Side-chain choices in a nanobody against an acyl carrier protein

The target is the acyl carrier protein from Flavobacteriales: MKEKIIQIMAEVFEMPINDFPVEISQDSIENWDSLRHLNLIVELEETFNKSFNPEDIAEMTSLEKIMDFLSN

The starting nanobody, numbered sequentially along its chain, is: QVQLVESGGGLVQAGDSLRLSCAASGLTGSIRVMGWFRQAPGREREFVASINYRGTAVYGTDSVKGRFAISRDNAKNTMYLQMNSLKPEDTAVYYCAAAIRTLGGEFHEYWGQGTQVTVSS

All structures and binding outcomes here come from computation, not from measurement.

R32H+Y53H is predicted to be strongly deleterious relative to the starting design. In the binder, R32 of CDR1 forms salt bridges with target E43 and E46, and Y53 of CDR2 rests against target V42. The variant has no reliable pose. Histidine is shorter than arginine and mostly uncharged, so losing the salt bridges is a plausible cause, but the two mutations cannot be separated. The starting sequence remains the working design.

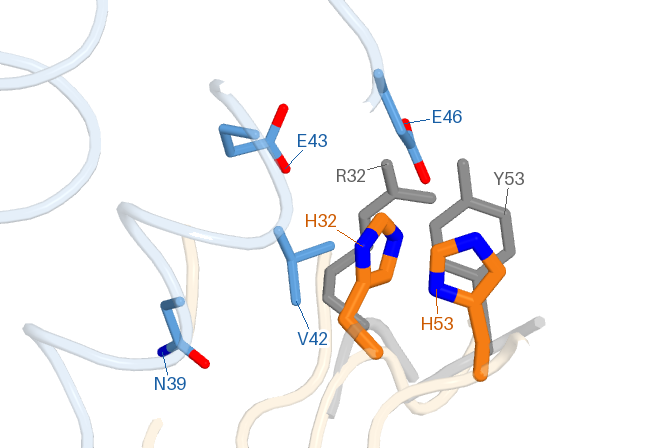
R32H+Y53H near target N39, V42, E43 and E46, with old side chains gray, new ones orange and target residues blue. Each close-up shows one of several predicted models, with close polar atoms joined by dashes; only those that persist from model to model count as bonds in the text.

R54M is predicted to be neutral. This CDR2 arginine only grazes target E46 and K50, and methionine makes no consistent contact, although binder A99 picks up target L35. At this stage the arginine seems to contribute little, and it stays in place.

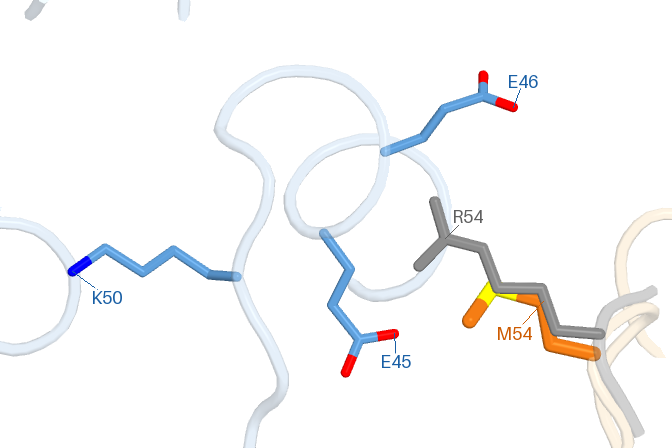
R54M beside target E45, E46 and K50.

With V58L+E109M, the modelled interaction gets stronger. In CDR2, V58 hardly reaches target P54 and I57, whereas the longer leucine packs against both. In CDR3, E109 forms a salt bridge with target R36 but also lies near the like charge of target D33. Methionine gives up both the attraction and the repulsion, keeps the packing on target L35 and R36, and adds N39. Either mutation could account for the gain, and both enter the working design.

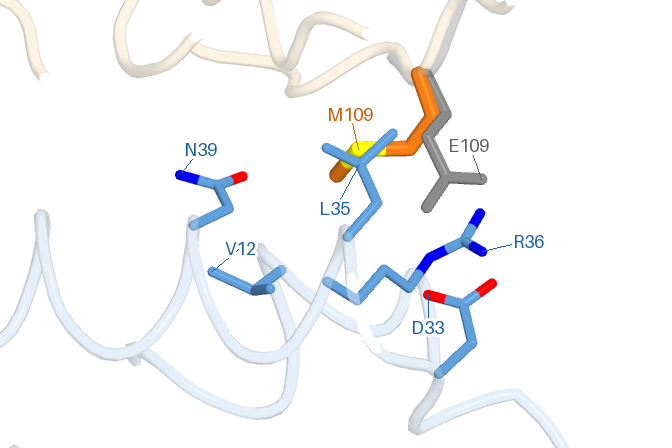
E109M among target V12, D33, L35, R36 and N39.

Y53S+F107L underperforms badly in silico. In the working design, Y53 covers target V42, while F107 in CDR3 lies across target E11, V12, N39 and E43. With both aromatic rings replaced by smaller side chains, no dependable pose emerges. Lost packing surface is a likely reason, though the share of each mutation is unknown.

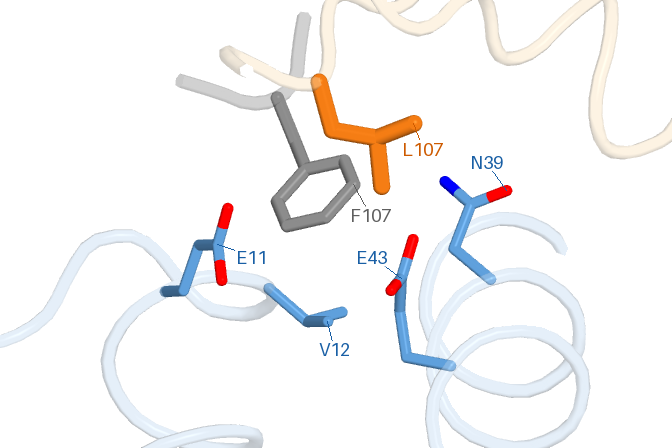
F107L with target E11, V12, N39 and E43.

S50F+R101N is expected to reduce affinity sharply, and the complex cannot be modelled with confidence. S50 in CDR2 just brushes target L38, and R101 in CDR3 pairs with target E43. Phenylalanine may be too bulky for the first site, and asparagine cannot supply the charge at the second. Either problem might be enough.

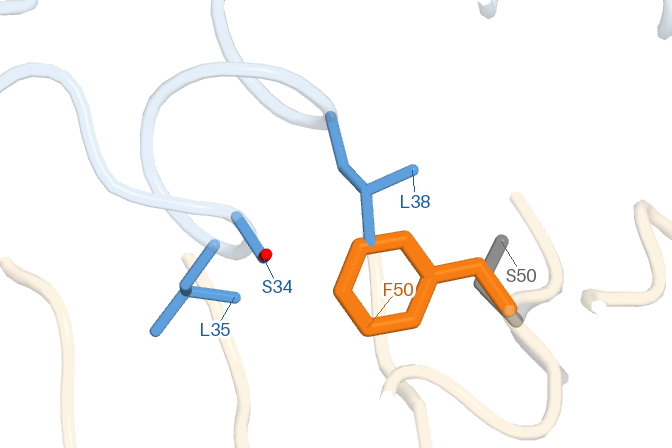
S50F near target S34, L35 and L38, with the variant superimposed on the earlier design's pose.

F107Y alone is predicted to be very harmful. It adds only a hydroxyl to the ring that packs on target E11, V12, N39 and E43, yet the pose becomes uncertain. A hydroxyl needs both room and a hydrogen-bonding partner when buried, and we can infer that this site may lack one or the other.

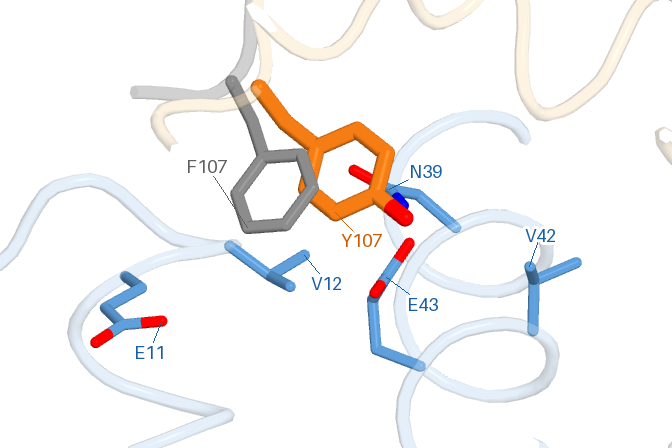
F107Y, overlaid on the earlier design's pose, with target E11, V12, N39, V42 and E43.

A99I is predicted to be beneficial. The CDR3 alanine touches only target N39, while isoleucine also reaches L35 and R36, probably filling space that a methyl group leaves empty. The surrounding contacts rearrange. Binder V33 gains target L35 and binder N52 gains L38, while framework F47 moves from L38 to S34. Binder F37 loses S34, and binder A97 loses L35. A99I joins the working design.

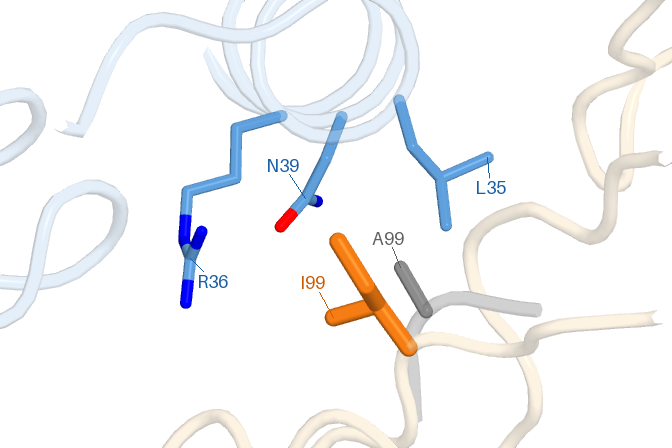
A99I against target L35, R36 and N39.

The modelled interaction gets much weaker with V33M. The CDR1 valine sits against target L35, L38 and N39, and methionine retains only L38. Binder N52 also comes away from target L38 and V42, and binder R54 from V42, while several framework and CDR3 contacts revert to their arrangement before A99I. A longer side chain making less contact suggests that it does not fit and displaces its neighbours.

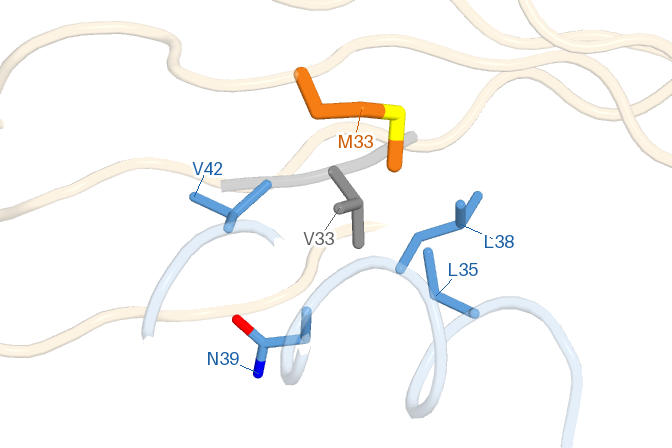
V33M with target L35, L38, N39 and V42.

Y53L+R54N is predicted to be highly deleterious. Leucine still touches target V42, as tyrosine does. R54, however, is now well engaged in the working design: it packs on target V42 and E45, forms a salt bridge with E45 and hydrogen-bonds to the backbone of K50. The shorter, neutral asparagine keeps only a hydrogen bond to E45. Binder T56 and L58 also lose target P54, and L58 loses I57. This stretch of CDR2 appears to loosen, though neither mutation can be blamed individually.

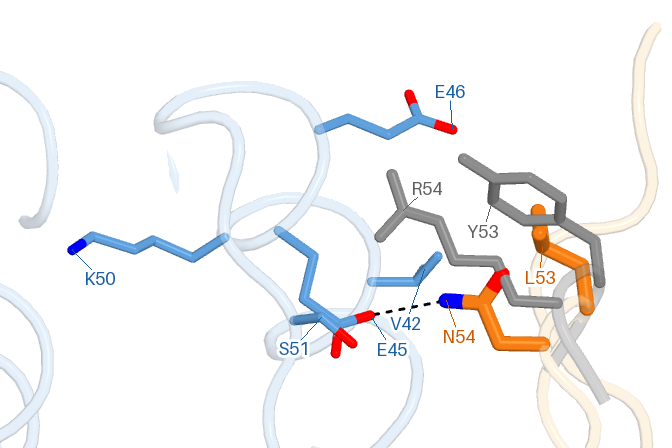
Y53L+R54N near target V42, E45, E46, K50 and S51.

S50Y underperforms by a wide margin in silico. Serine lies at the edge of contact with target L35 and L38, and tyrosine packs directly on L38. Meanwhile binder N52 loses target L38 and V42, and binder F47 shifts from S34 to L38. The ring probably acts as a wedge, making its own contact at the expense of others. This agrees with the earlier variant containing S50F.

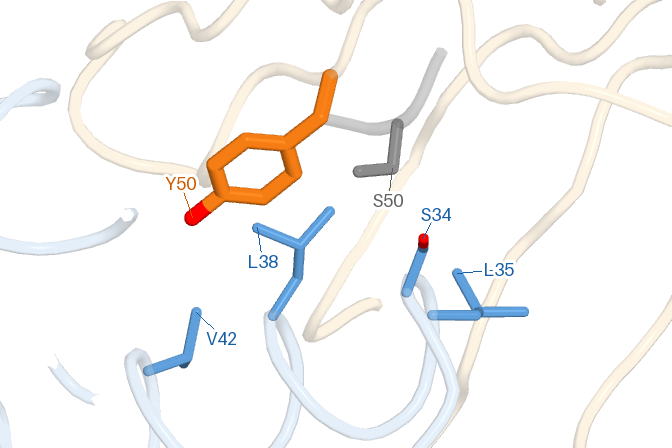
S50Y with target S34, L35, L38 and V42.

V33Y+I51V is expected to reduce affinity greatly and yields no trustworthy pose. It puts a large ring where valine fits against target L35, L38 and N39, and shortens a CDR2 residue that only skims L38. Crowding at position 33 would be consistent with V33M, but a contribution from I51V cannot be excluded.

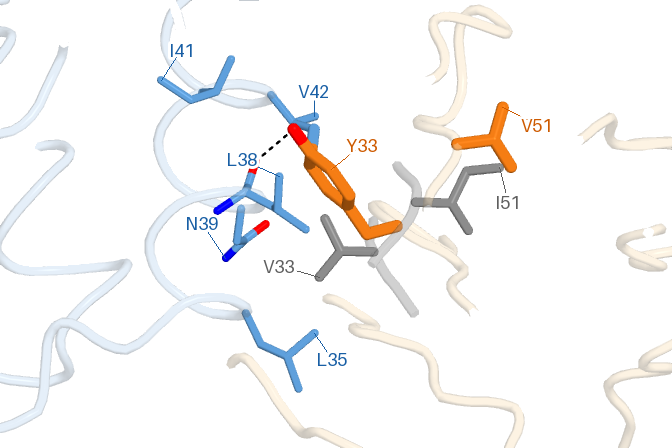
V33Y+I51V near target L35, L38, N39, I41 and V42.

F107L, now without Y53S, is predicted to be harmful. Leucine keeps target E11 and V12 but no longer reaches N39 or E43. Binder R101 gains a salt bridge with target E11, and binder T56 loses target P54. Taken with F107Y, this suggests that the site wants the full span of a phenyl ring without a polar tip.

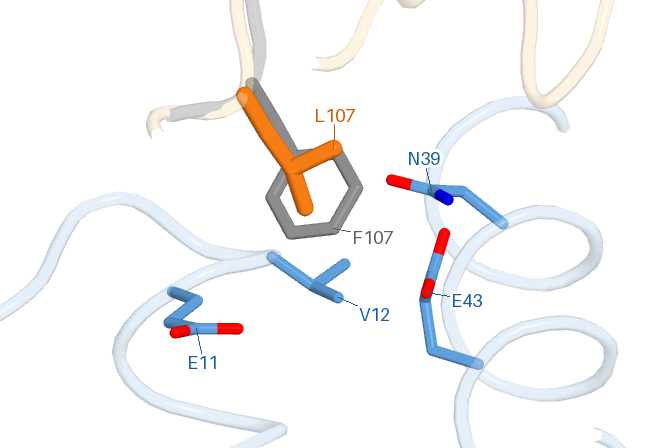
F107L alone, beside target E11, V12, N39 and E43.

Y53M makes the modelled interaction far weaker. Methionine packs on target V42 just as tyrosine does, so the visible change is next door, where binder R54 loses V42 and its hydrogen bond to the backbone of target K50. Position 53 may matter partly through how it sets the loop that carries R54.

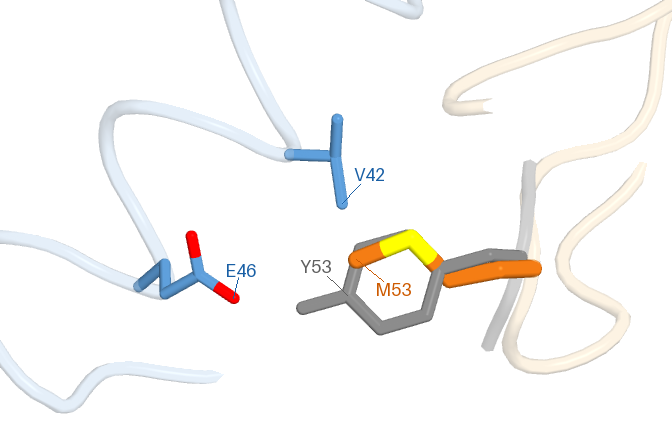
Y53M near target V42 and E46.

I99V is predicted to be deleterious. Valine is one carbon smaller than isoleucine, and it retains target L35 and N39 but falls short of R36. Alanine also misses R36, so the extra reach of isoleucine is a reasonable explanation for its advantage over both.

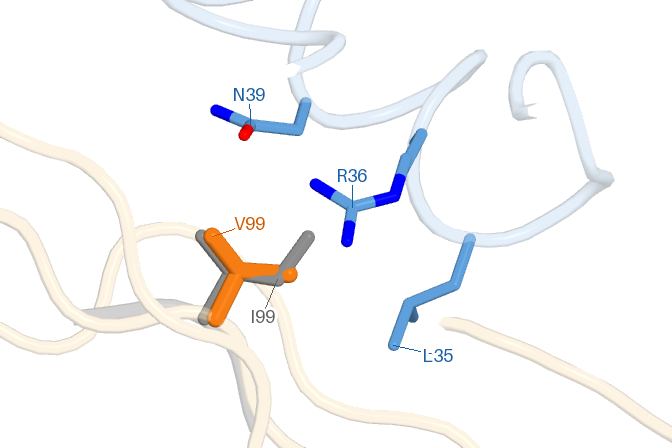
I99V against target L35, R36 and N39.

I99F underperforms severely in silico. Despite its size, phenylalanine touches only target N39, giving up L35 and R36. The disturbance extends to CDR2, where N52 loses target L38 and R54 loses both target V42 and the salt bridge with E45. A rigid, flat ring apparently cannot occupy the space that suits the branched chain.

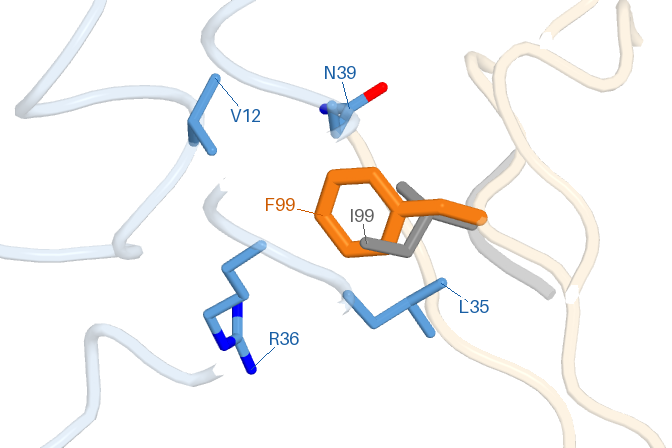
I99F with target V12, L35, R36 and N39.

N52S is predicted to be helpful. In this CDR2 position serine packs on target L38 and V42, as asparagine does, and the only other change is that binder T56 loses target P54. The contacts therefore do not explain the gain. Perhaps a smaller polar group is easier to accommodate against two hydrophobic side chains. N52S is carried into the working design.

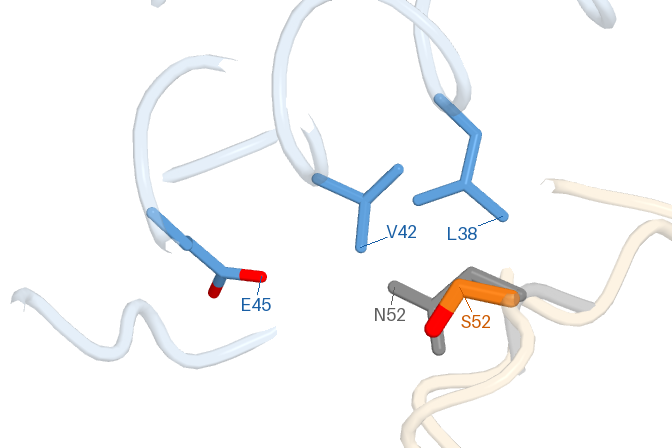
N52S beside target L38, V42 and E45.

Y53I is predicted to be harmless, with no clear gain, so tyrosine stays. Isoleucine makes only marginal contact with target V42. Since methionine keeps that contact and fares much worse, packing on V42 cannot by itself explain this position. Side-chain shape may matter, as may the serine now at binder position 52.

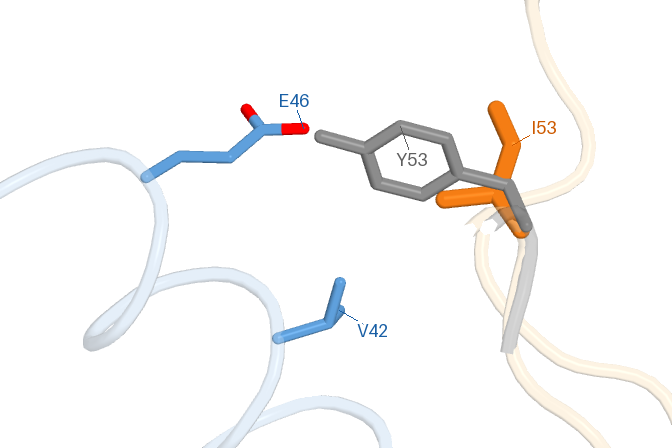
Y53I near target V42 and E46.

I99W is expected to reduce affinity substantially. Tryptophan keeps target N39, reaches V12 and hydrogen-bonds to E43, but abandons L35 and R36. Binder V33 loses L35 too, and target V42 exchanges its contacts with binder S52 and R54 for ones with R32 and V33. As with phenylalanine, the ring seems to shift the interface, and a new hydrogen bond does not compensate.

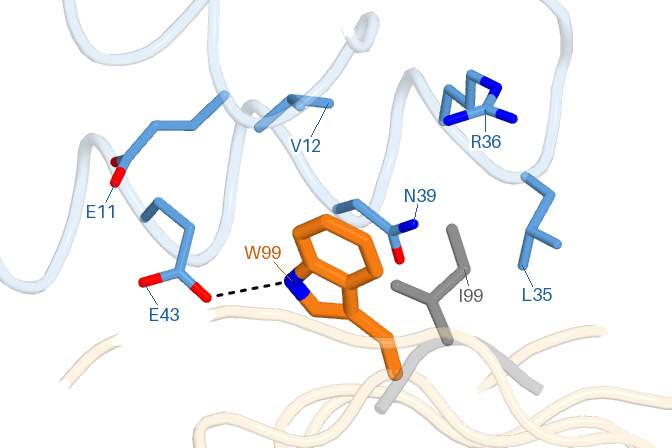
I99W among target E11, V12, L35, R36, N39 and E43.

With A57Y, the modelled interaction gets weaker. Both alanine and tyrosine at this CDR2 position lie at the very limit of contact with target P54, so the contacts offer no explanation. The mutation is not kept.

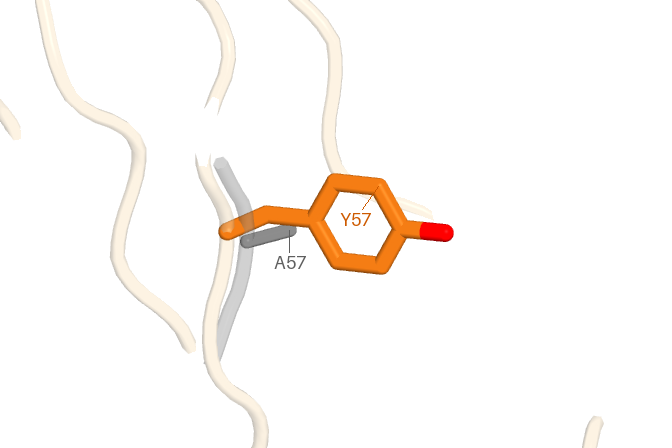
A57Y, with no target residue close enough to be drawn.

The best design overall carries N52S+V58L+A99I+E109M and far outperforms the start in silico, with a confidently predicted interface. Its sequence is: QVQLVESGGGLVQAGDSLRLSCAASGLTGSIRVMGWFRQAPGREREFVASISYRGTALYGTDSVKGRFAISRDNAKNTMYLQMNSLKPEDTAVYYCAAIIRTLGGEFHMYWGQGTQVTVSS

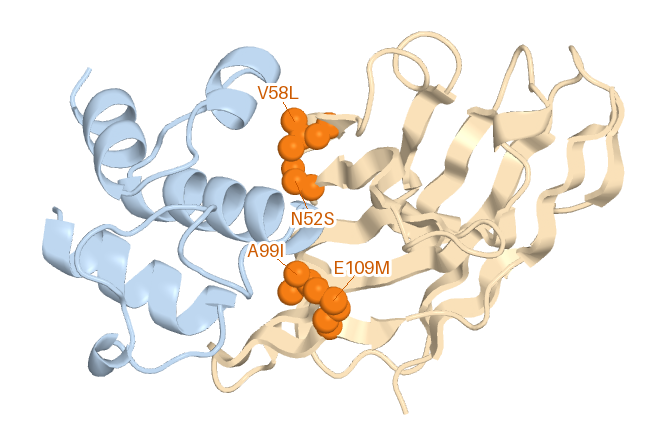
The whole final complex, with the target pale blue, the binder pale orange and the side chains that differ from the start as orange spheres.

For this target, the predictions favor closely fitted nonpolar side chains over the helical surface formed by L35, R36, L38, N39 and V42. In the binder, this means a compact valine at 33, isoleucine at 99 and an unsubstituted phenyl ring at 107, which extends to target E11 and V12. Framework F37 and F47 cover target L35 and S34. Leucine at 58, reaching target P54 and I57, and methionine at 109, over target L35 and R36, are favored as a pair. Small serines suit binder positions 50 and 52, and position 53 accepts tyrosine or, alongside S52, isoleucine.

Around this core, the models place binder arginines against target glutamates: R32 with E43 and E46, R101 with E43, and R54 along E45. Their individual value is less certain, because the damaging replacements all come paired with other mutations, and R54M is neutral in the starting design.

The predictions argue against added bulk at binder positions 33, 50 and 57, aromatic rings or smaller side chains at 99, methionine at 53, and tyrosine or leucine at 107. They favor a side chain that fills the available space while leaving its neighbours well seated on the target.